# Substitutions in a minibinder against a Pseudomonadota antitoxin

A helical leucine near the target's C-terminus, ringed by binder side chains, was the most distinctive residue of this site. The target was an antitoxin from Pseudomonadota, possibly a single domain of it, and the binder was a helical minibinder of 68 residues. Structures and outcomes alike were computed, not measured in an assay.

Target: MDVVNYSDARQKLKEMMDRVVADMTQIVITRQKADAVVMMSLAEWNSILETLHLLSSPTNAERLISAMAELEAGEGVEHELMDDDELVGA

Starting binder: SESPMEDAERFVDEHPGYSADDIEASVEKAGGPPINPMASMFREFHESGVISDRQFKSLLILLLALAQ

Folding the sequences together gives this model.
Amino acid sequence: MDVVNYSDARQKLKEMMDRVVADMTQIVITRQKADAVVMMSLAEWNSILETLHLLSSPTNAERLISAMAELEAGEGVEHELMDDDELVGA
Amino acid sequence: SESPMEDAERFVDEHPGYSADDIEASVEKAGGPPINPMASMFREFHESGVISDRQFKSLLILLLALAQ
Repeated sequence: MDVVNYSDARQKLKEMMDRVVADMTQIVITRQKADAVVMMSLAEWNSILETLHLLSSPTNAERLISAMAELEAGEGVEHELMDDDELVGA
Repeated sequence: SESPMEDAERFVDEHPGYSADDIEASVEKAGGPPINPMASMFREFHESGVISDRQFKSLLILLLALAQ
């Protein structure tokens, strides 16, 4: 992923737009004293939205619950080992 | 809940010790196209400062749900 500052983006805007469309990639544009922005093709953005829209159905609440339950099952093992180290080190 | 993103954000808030690396590992194991390329994109957004740690973890949970 390319990171480009505002001054360079102003000079290379067409090149950057052509690149994100051609390669289906993103460019991060940084600015002083302002939040960074991302440039991507509209086609890529619509593809992301279509994929995420699959979670809007009522049955996808089960998928989200299952995903969170899977993470909780793994948390017990990893969390226990790290907590013992942290407490002793204080 | 009205939004999957809000549910994922609540989970992240309730589990502050849960690392993004652990969630990424689960996504990689379960995912494929288009899930794994999306996870890589969100990681790069996070590394570049475009999204917060909370947003990144939440988006990874959504991707894990899609991979189920």

That leucine, target L71, lay against binder F11, Y18, I23, I61 and L64. Each candidate was compared with its parent, the best design up to that point.

## 1. S48→F/V50→Q

S48→F/V50→Q was evaluated for its effect on binding, and the prediction was unfavorable. Both original residues rested on target V28, and the candidate could not be placed reliably. A polar glutamine may have suited this nonpolar spot poorly, but the substitutions were not separated.

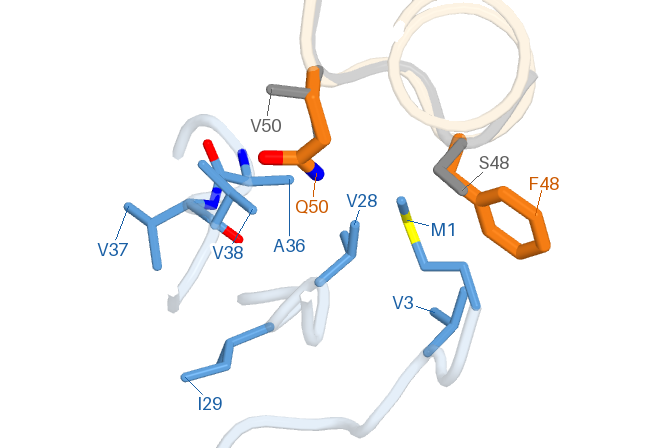
S48→F/V50→Q laid onto the parent's pose near target V3, V28 and V38, with old side chains gray, new ones orange and target residues blue. Throughout, dashed lines are the polar contacts of just the one model drawn; the description keeps to bonds found in a majority of the models.

## 2. F45→L

The F45→L candidate was predicted to perform worse than the parent. In binder helix 3, F45 had spanned target M1, Q26, V38 and M40. No dependable pose emerged with leucine, which is also hydrophobic but probably too small to replace the ring.

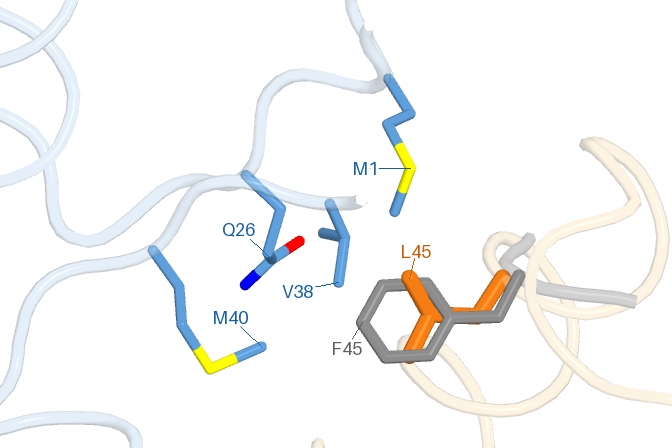
F45→L beside target M1, Q26, V38 and M40.

## 3. M38→I

Bearing M38→I, the binder was expected to bind less strongly. M38, also in helix 3, had lain against target T51 and L52. The new binding geometry was uncertain; isoleucine may have lacked methionine's flexible reach.

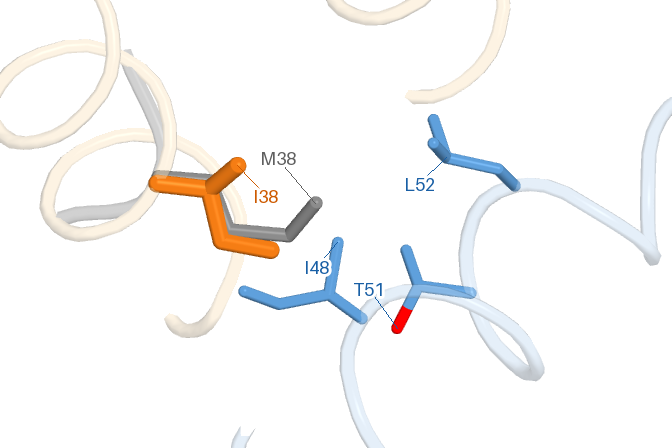
M38→I with target I48, T51 and L52.

## 4. E44→I/S48→I

For E44→I/S48→I, the computed call was unfavorable. Binder E44 had touched target M1 and hydrogen-bonded to its backbone, while S48 met target V28. Isoleucine's side chain cannot form that bond, but with paired changes and no trustworthy pose, the cause stayed open.

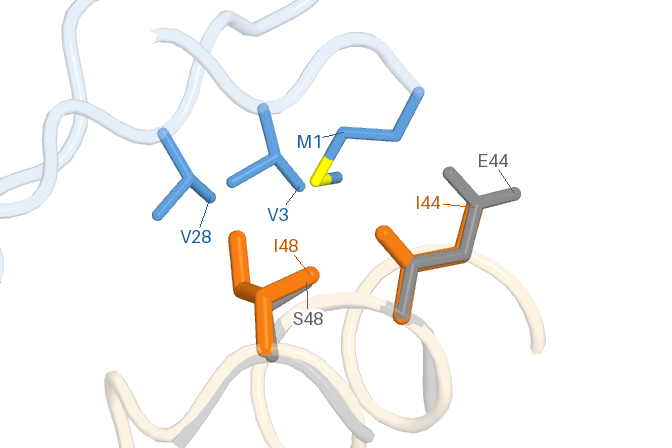
E44→I/S48→I laid onto the parent's pose near target M1, V3 and V28.

## 5. Y18→M/V50→L

The Y18→M/V50→L candidate was predicted to perform on par with the parent. Both positions lay in binder loops. Methionine kept tyrosine's contacts with target L71 and E75 but lost its hydrogen bond to the L71 backbone. Position 50 shifted from target V28 to A36 and V38.

Elsewhere, the backbone of binder L66 gained a hydrogen bond to target R63, binder Q68 reached target S66 and A67, and binder F45 lost target M40. Gains and losses may have cancelled, and the parent was kept.

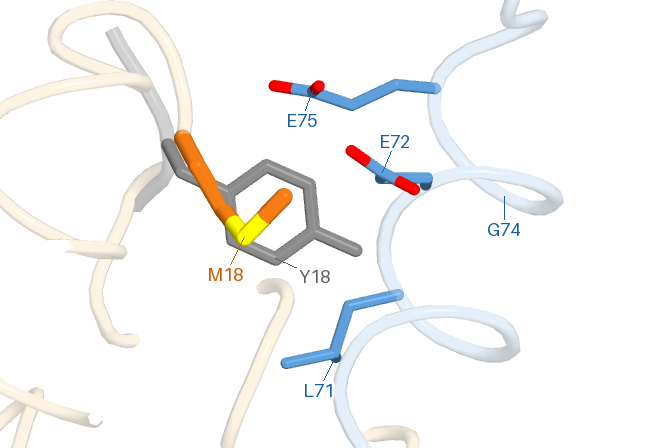
Y18→M near target L71, E72 and E75.

## 6. L62→A/A65→L

With L62→A/A65→L, predicted binding was much weaker. In binder helix 4, L62 had covered target L55, and A65 had fitted against target L55, R63 and L64. The candidate had no reliable placement. Shrinking one side chain may have left a gap while enlarging the other caused crowding.

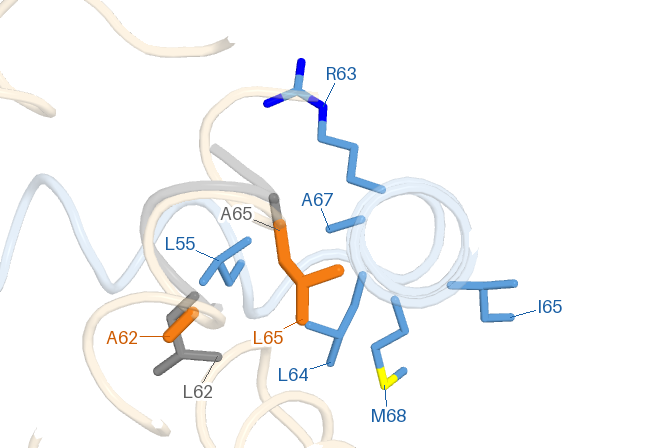
L62→A/A65→L laid onto the parent's pose near target L55, R63 and L64.

## 7. S26→K

S26→K was assessed next, and the prediction was favorable. In binder helix 2, serine had only grazed target E70 and L71, whereas lysine lay against L71. Its long hydrocarbon stem probably added packing, with its positive charge suiting nearby target E70. Binder D7 lost contact with target L64, and binder H15 lost its hydrogen bond to target E72, yet this candidate became the parent.

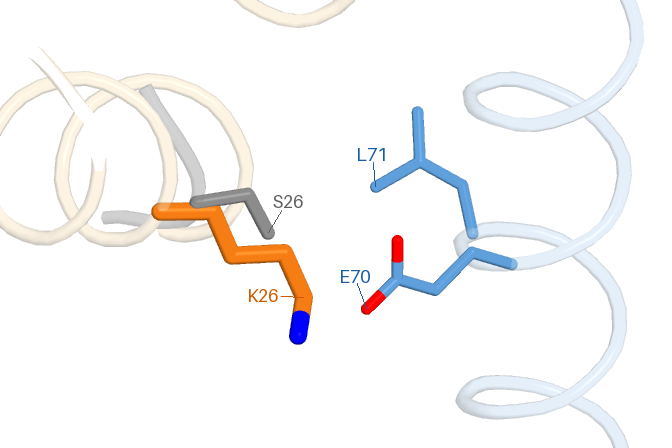
S26→K beside target E70 and L71.

## 8. K26→M/L62→D

The K26→M/L62→D candidate performed far worse than the parent in the prediction. Binder K26 had contacted target L71, and binder L62 had contacted target L55 and L64. No dependable complex emerged. Burying a charged aspartate among leucines was a likely cost, although removing lysine may also have mattered.

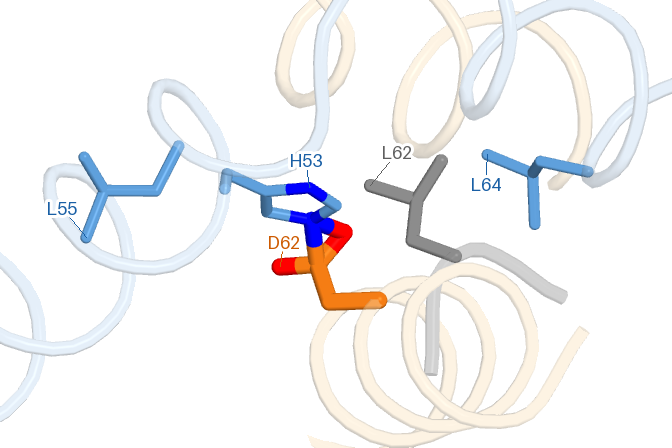
L62→D with target H53, L55 and L64.

## 9. L63→F/L66→M

Carrying L63→F/L66→M, the binder was expected to bind far less strongly. In helix 4, L63 had scarcely reached target L52, while L66 nestled among target T51, L52, L54 and L55. The new pose was uncertain. Methionine may have fitted that patch poorly, or the added ring may have disturbed neighboring packing.

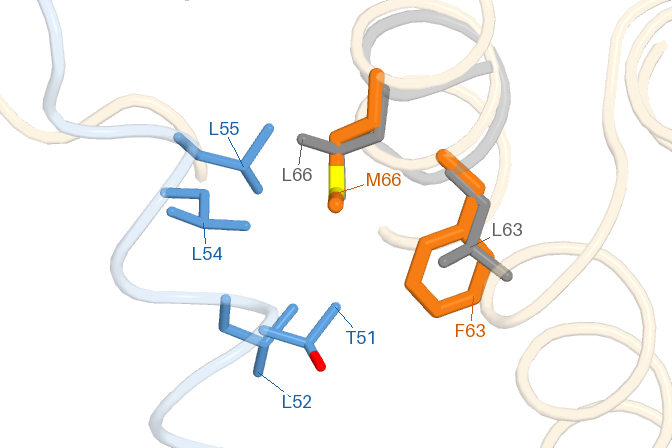
L63→F/L66→M near target T51, L52, L54 and L55.

## 10. Y18→I/P34→R

The computed effect of Y18→I/P34→R on binding was favorable. Isoleucine preserved the loop's packing against target L71 and E75 without tyrosine's hydrogen bond. In binder helix 3, arginine settled against target T51, which proline had only brushed. Its longer reach may have helped, but neither substitution was tested alone. Both were carried forward alongside K26.

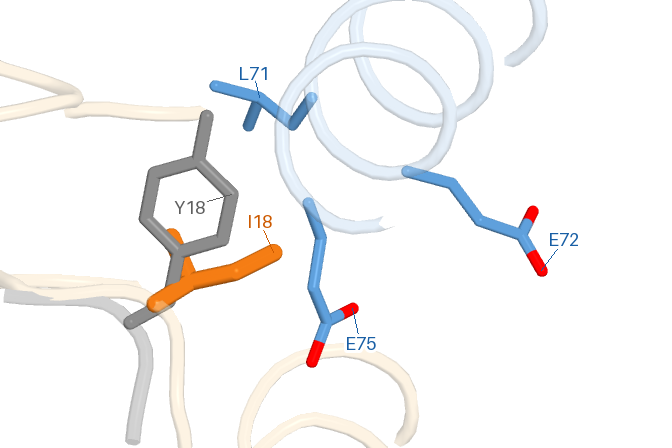
Y18→I beside target L71, E72 and E75.

## 11. M41→Q/A65→Y

The M41→Q/A65→Y candidate was predicted to fare much worse than the parent. Binder M41 had rested on target Q26 and I48, and binder A65 on target R63 and L64. The candidate could not be positioned with confidence. Glutamine may have been too polar for target I48, and tyrosine too bulky for alanine's space.

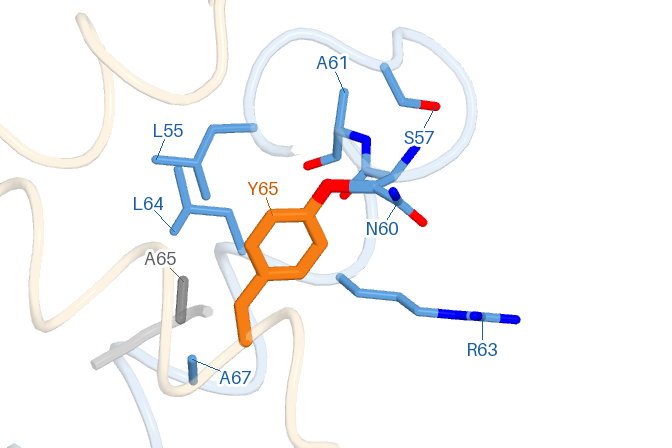
A65→Y among target L55, N60, R63, L64 and A67.

## 12. M38→L/I61→L

Bearing M38→L/I61→L, the binder had far weaker modelled binding. Position 38 kept target I48 but lost T51 and L52. In binder helix 4, position 61 left target L71 for L64, A67 and M68. Both substitutions preserved hydrophobicity, which suggested that side-chain shape mattered at one or both positions.

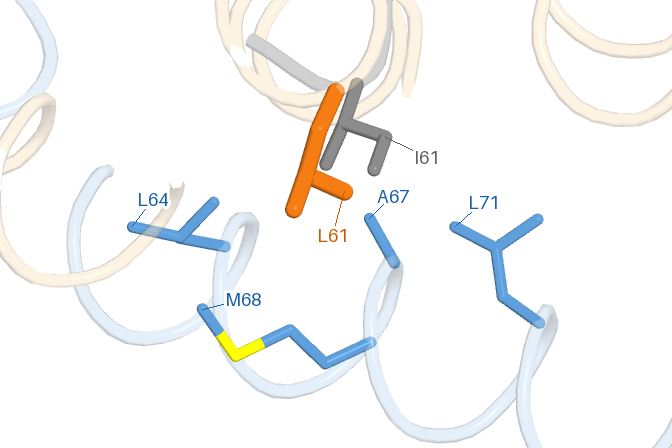
I61→L with target L64, A67, M68 and L71.

## 13. H15→N/M38→P

H15→N/M38→P drew a strongly unfavorable prediction. Binder loop position 15 made only marginal contact before and after. Proline at 38 kept none of methionine's steady contacts with target I48, T51 and L52, although binder P37 picked up I48. Binder L66 also lost target L54, and the backbone of binder Q68 lost its hydrogen bond to target R63. Proline, short and prone to distort helices, was the likelier cause, though it was not isolated.

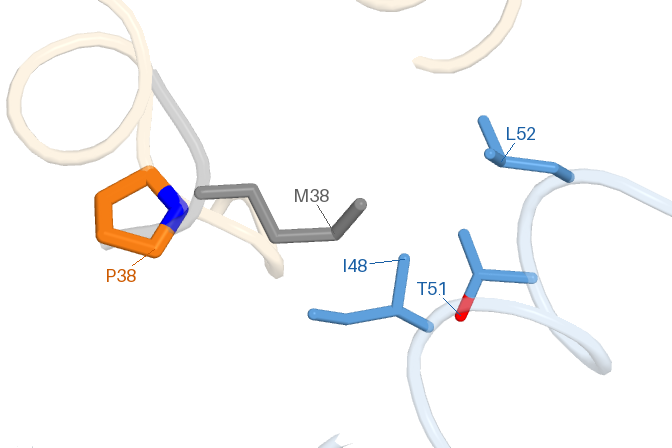
M38→P near target I48, T51 and L52.

## 14. F11→V

Against the target, the F11→V candidate was predicted to perform far worse than the parent. From binder helix 1, phenylalanine had bridged target M68, L71 and E72; valine reached only M68. The broad ring apparently covered a stretch of helix that a short, branched side chain could not.

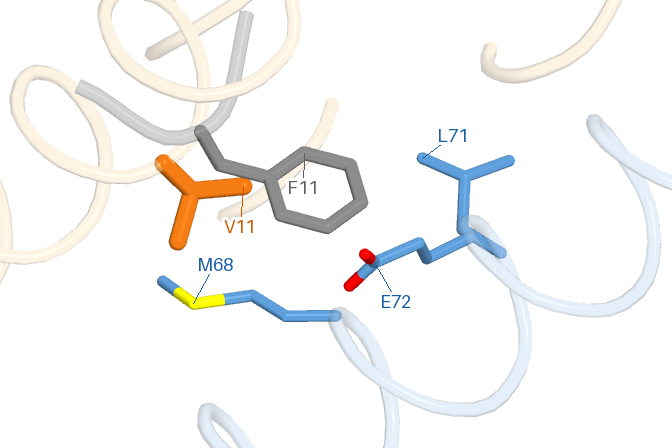
F11→V beside target M68, L71 and E72.

## 15. A65→L

With A65→L alone, the binder was expected to bind much less strongly. Alanine had sat close against target R63 and L64, and leucine yielded no reliable pose. Together with candidates 6 and 11, this suggested that the helices approached too closely here to admit a large side chain.

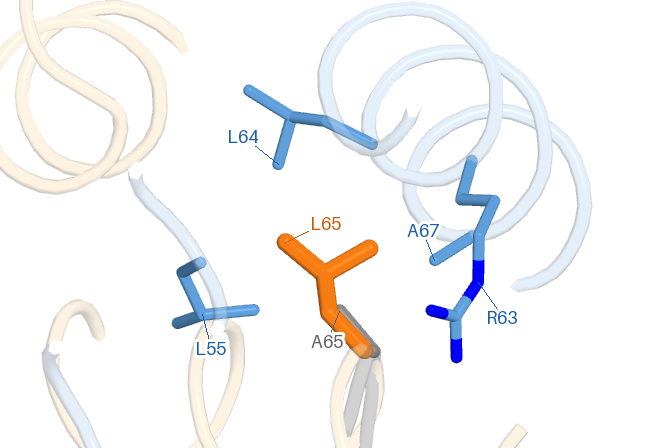
A65→L with target L55, R63, L64 and A67.

## 16. P37→K/S48→H

P37→K/S48→H was evaluated, and the predicted effect was favorable. In binder helix 3, histidine kept serine's contact with target V28 and added V3. Lysine only skimmed target M24, whereas proline had made no lasting contact. Binder A65 also regained target L55.

The histidine ring may have covered the valines better, but the gain belonged to the pair. Phenylalanine and isoleucine at 48 had appeared in unfavorable pairs, so bulk alone was not an established explanation. Both substitutions were kept.

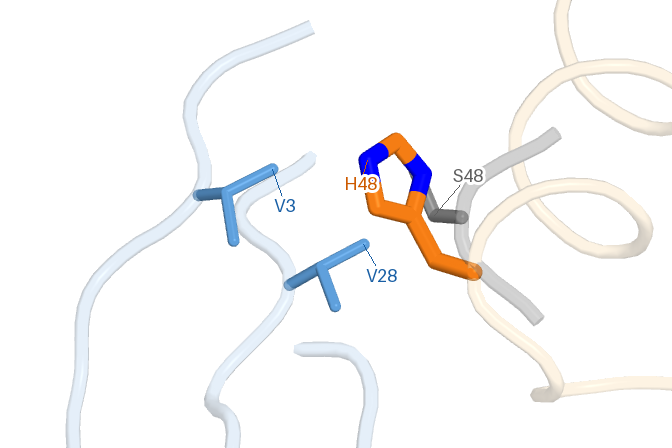
S48→H beside target V3 and V28.

## The resulting design

Candidate 16 was the best overall, and its predicted binding was far better than the start's. It carried Y18→I/S26→K/P34→R/P37→K/S48→H.

Final binder: SESPMEDAERFVDEHPGISADDIEAKVEKAGGPRINKMASMFREFHEHGVISDRQFKSLLILLLALAQ

In its confidently modelled interface, binder K26 formed a salt bridge with target E70, and binder R34 hydrogen-bonded to target S47 and T51.

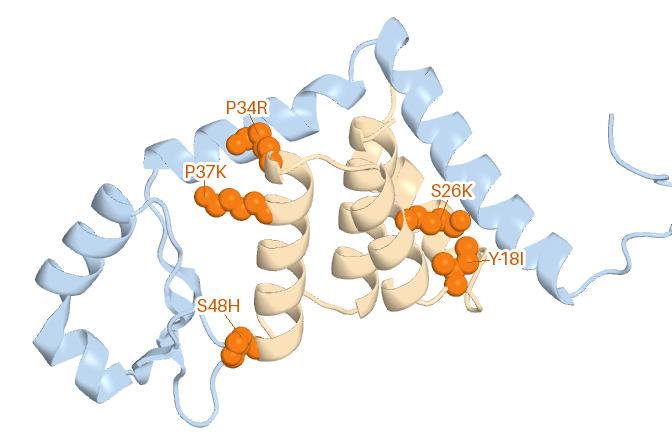
The whole final complex, with the target pale blue, the binder pale orange and side chains that differ from the start as orange spheres.

## What this target wants from a binder

The predictions favored closely fitted hydrophobic packing. Single substitutions gave the clearest evidence: phenylalanine at binder 11 against target M68 and L71, methionine at 38 against target I48, T51 and L52, phenylalanine at 45 over target V38 and M40, and a small alanine at 65 against target R63 and L64. Paired substitutions also supported keeping binder M41, I61, L62 and L66, with less certainty about each.

Around that core, the predictions favored lysine at binder 26, beside target E70 and L71. Binder I18 with R34, and K37 with H48, were favored as pairs, and the tyrosine hydrogen bond at 18 appeared dispensable.

They disfavored shrinking the aromatic residues at binder 11 and 45, replacing M38 or enlarging A65, and probably also placing polar or charged side chains at 41 or 62. Even exchanges between similar hydrophobic residues could weaken predicted binding in the core.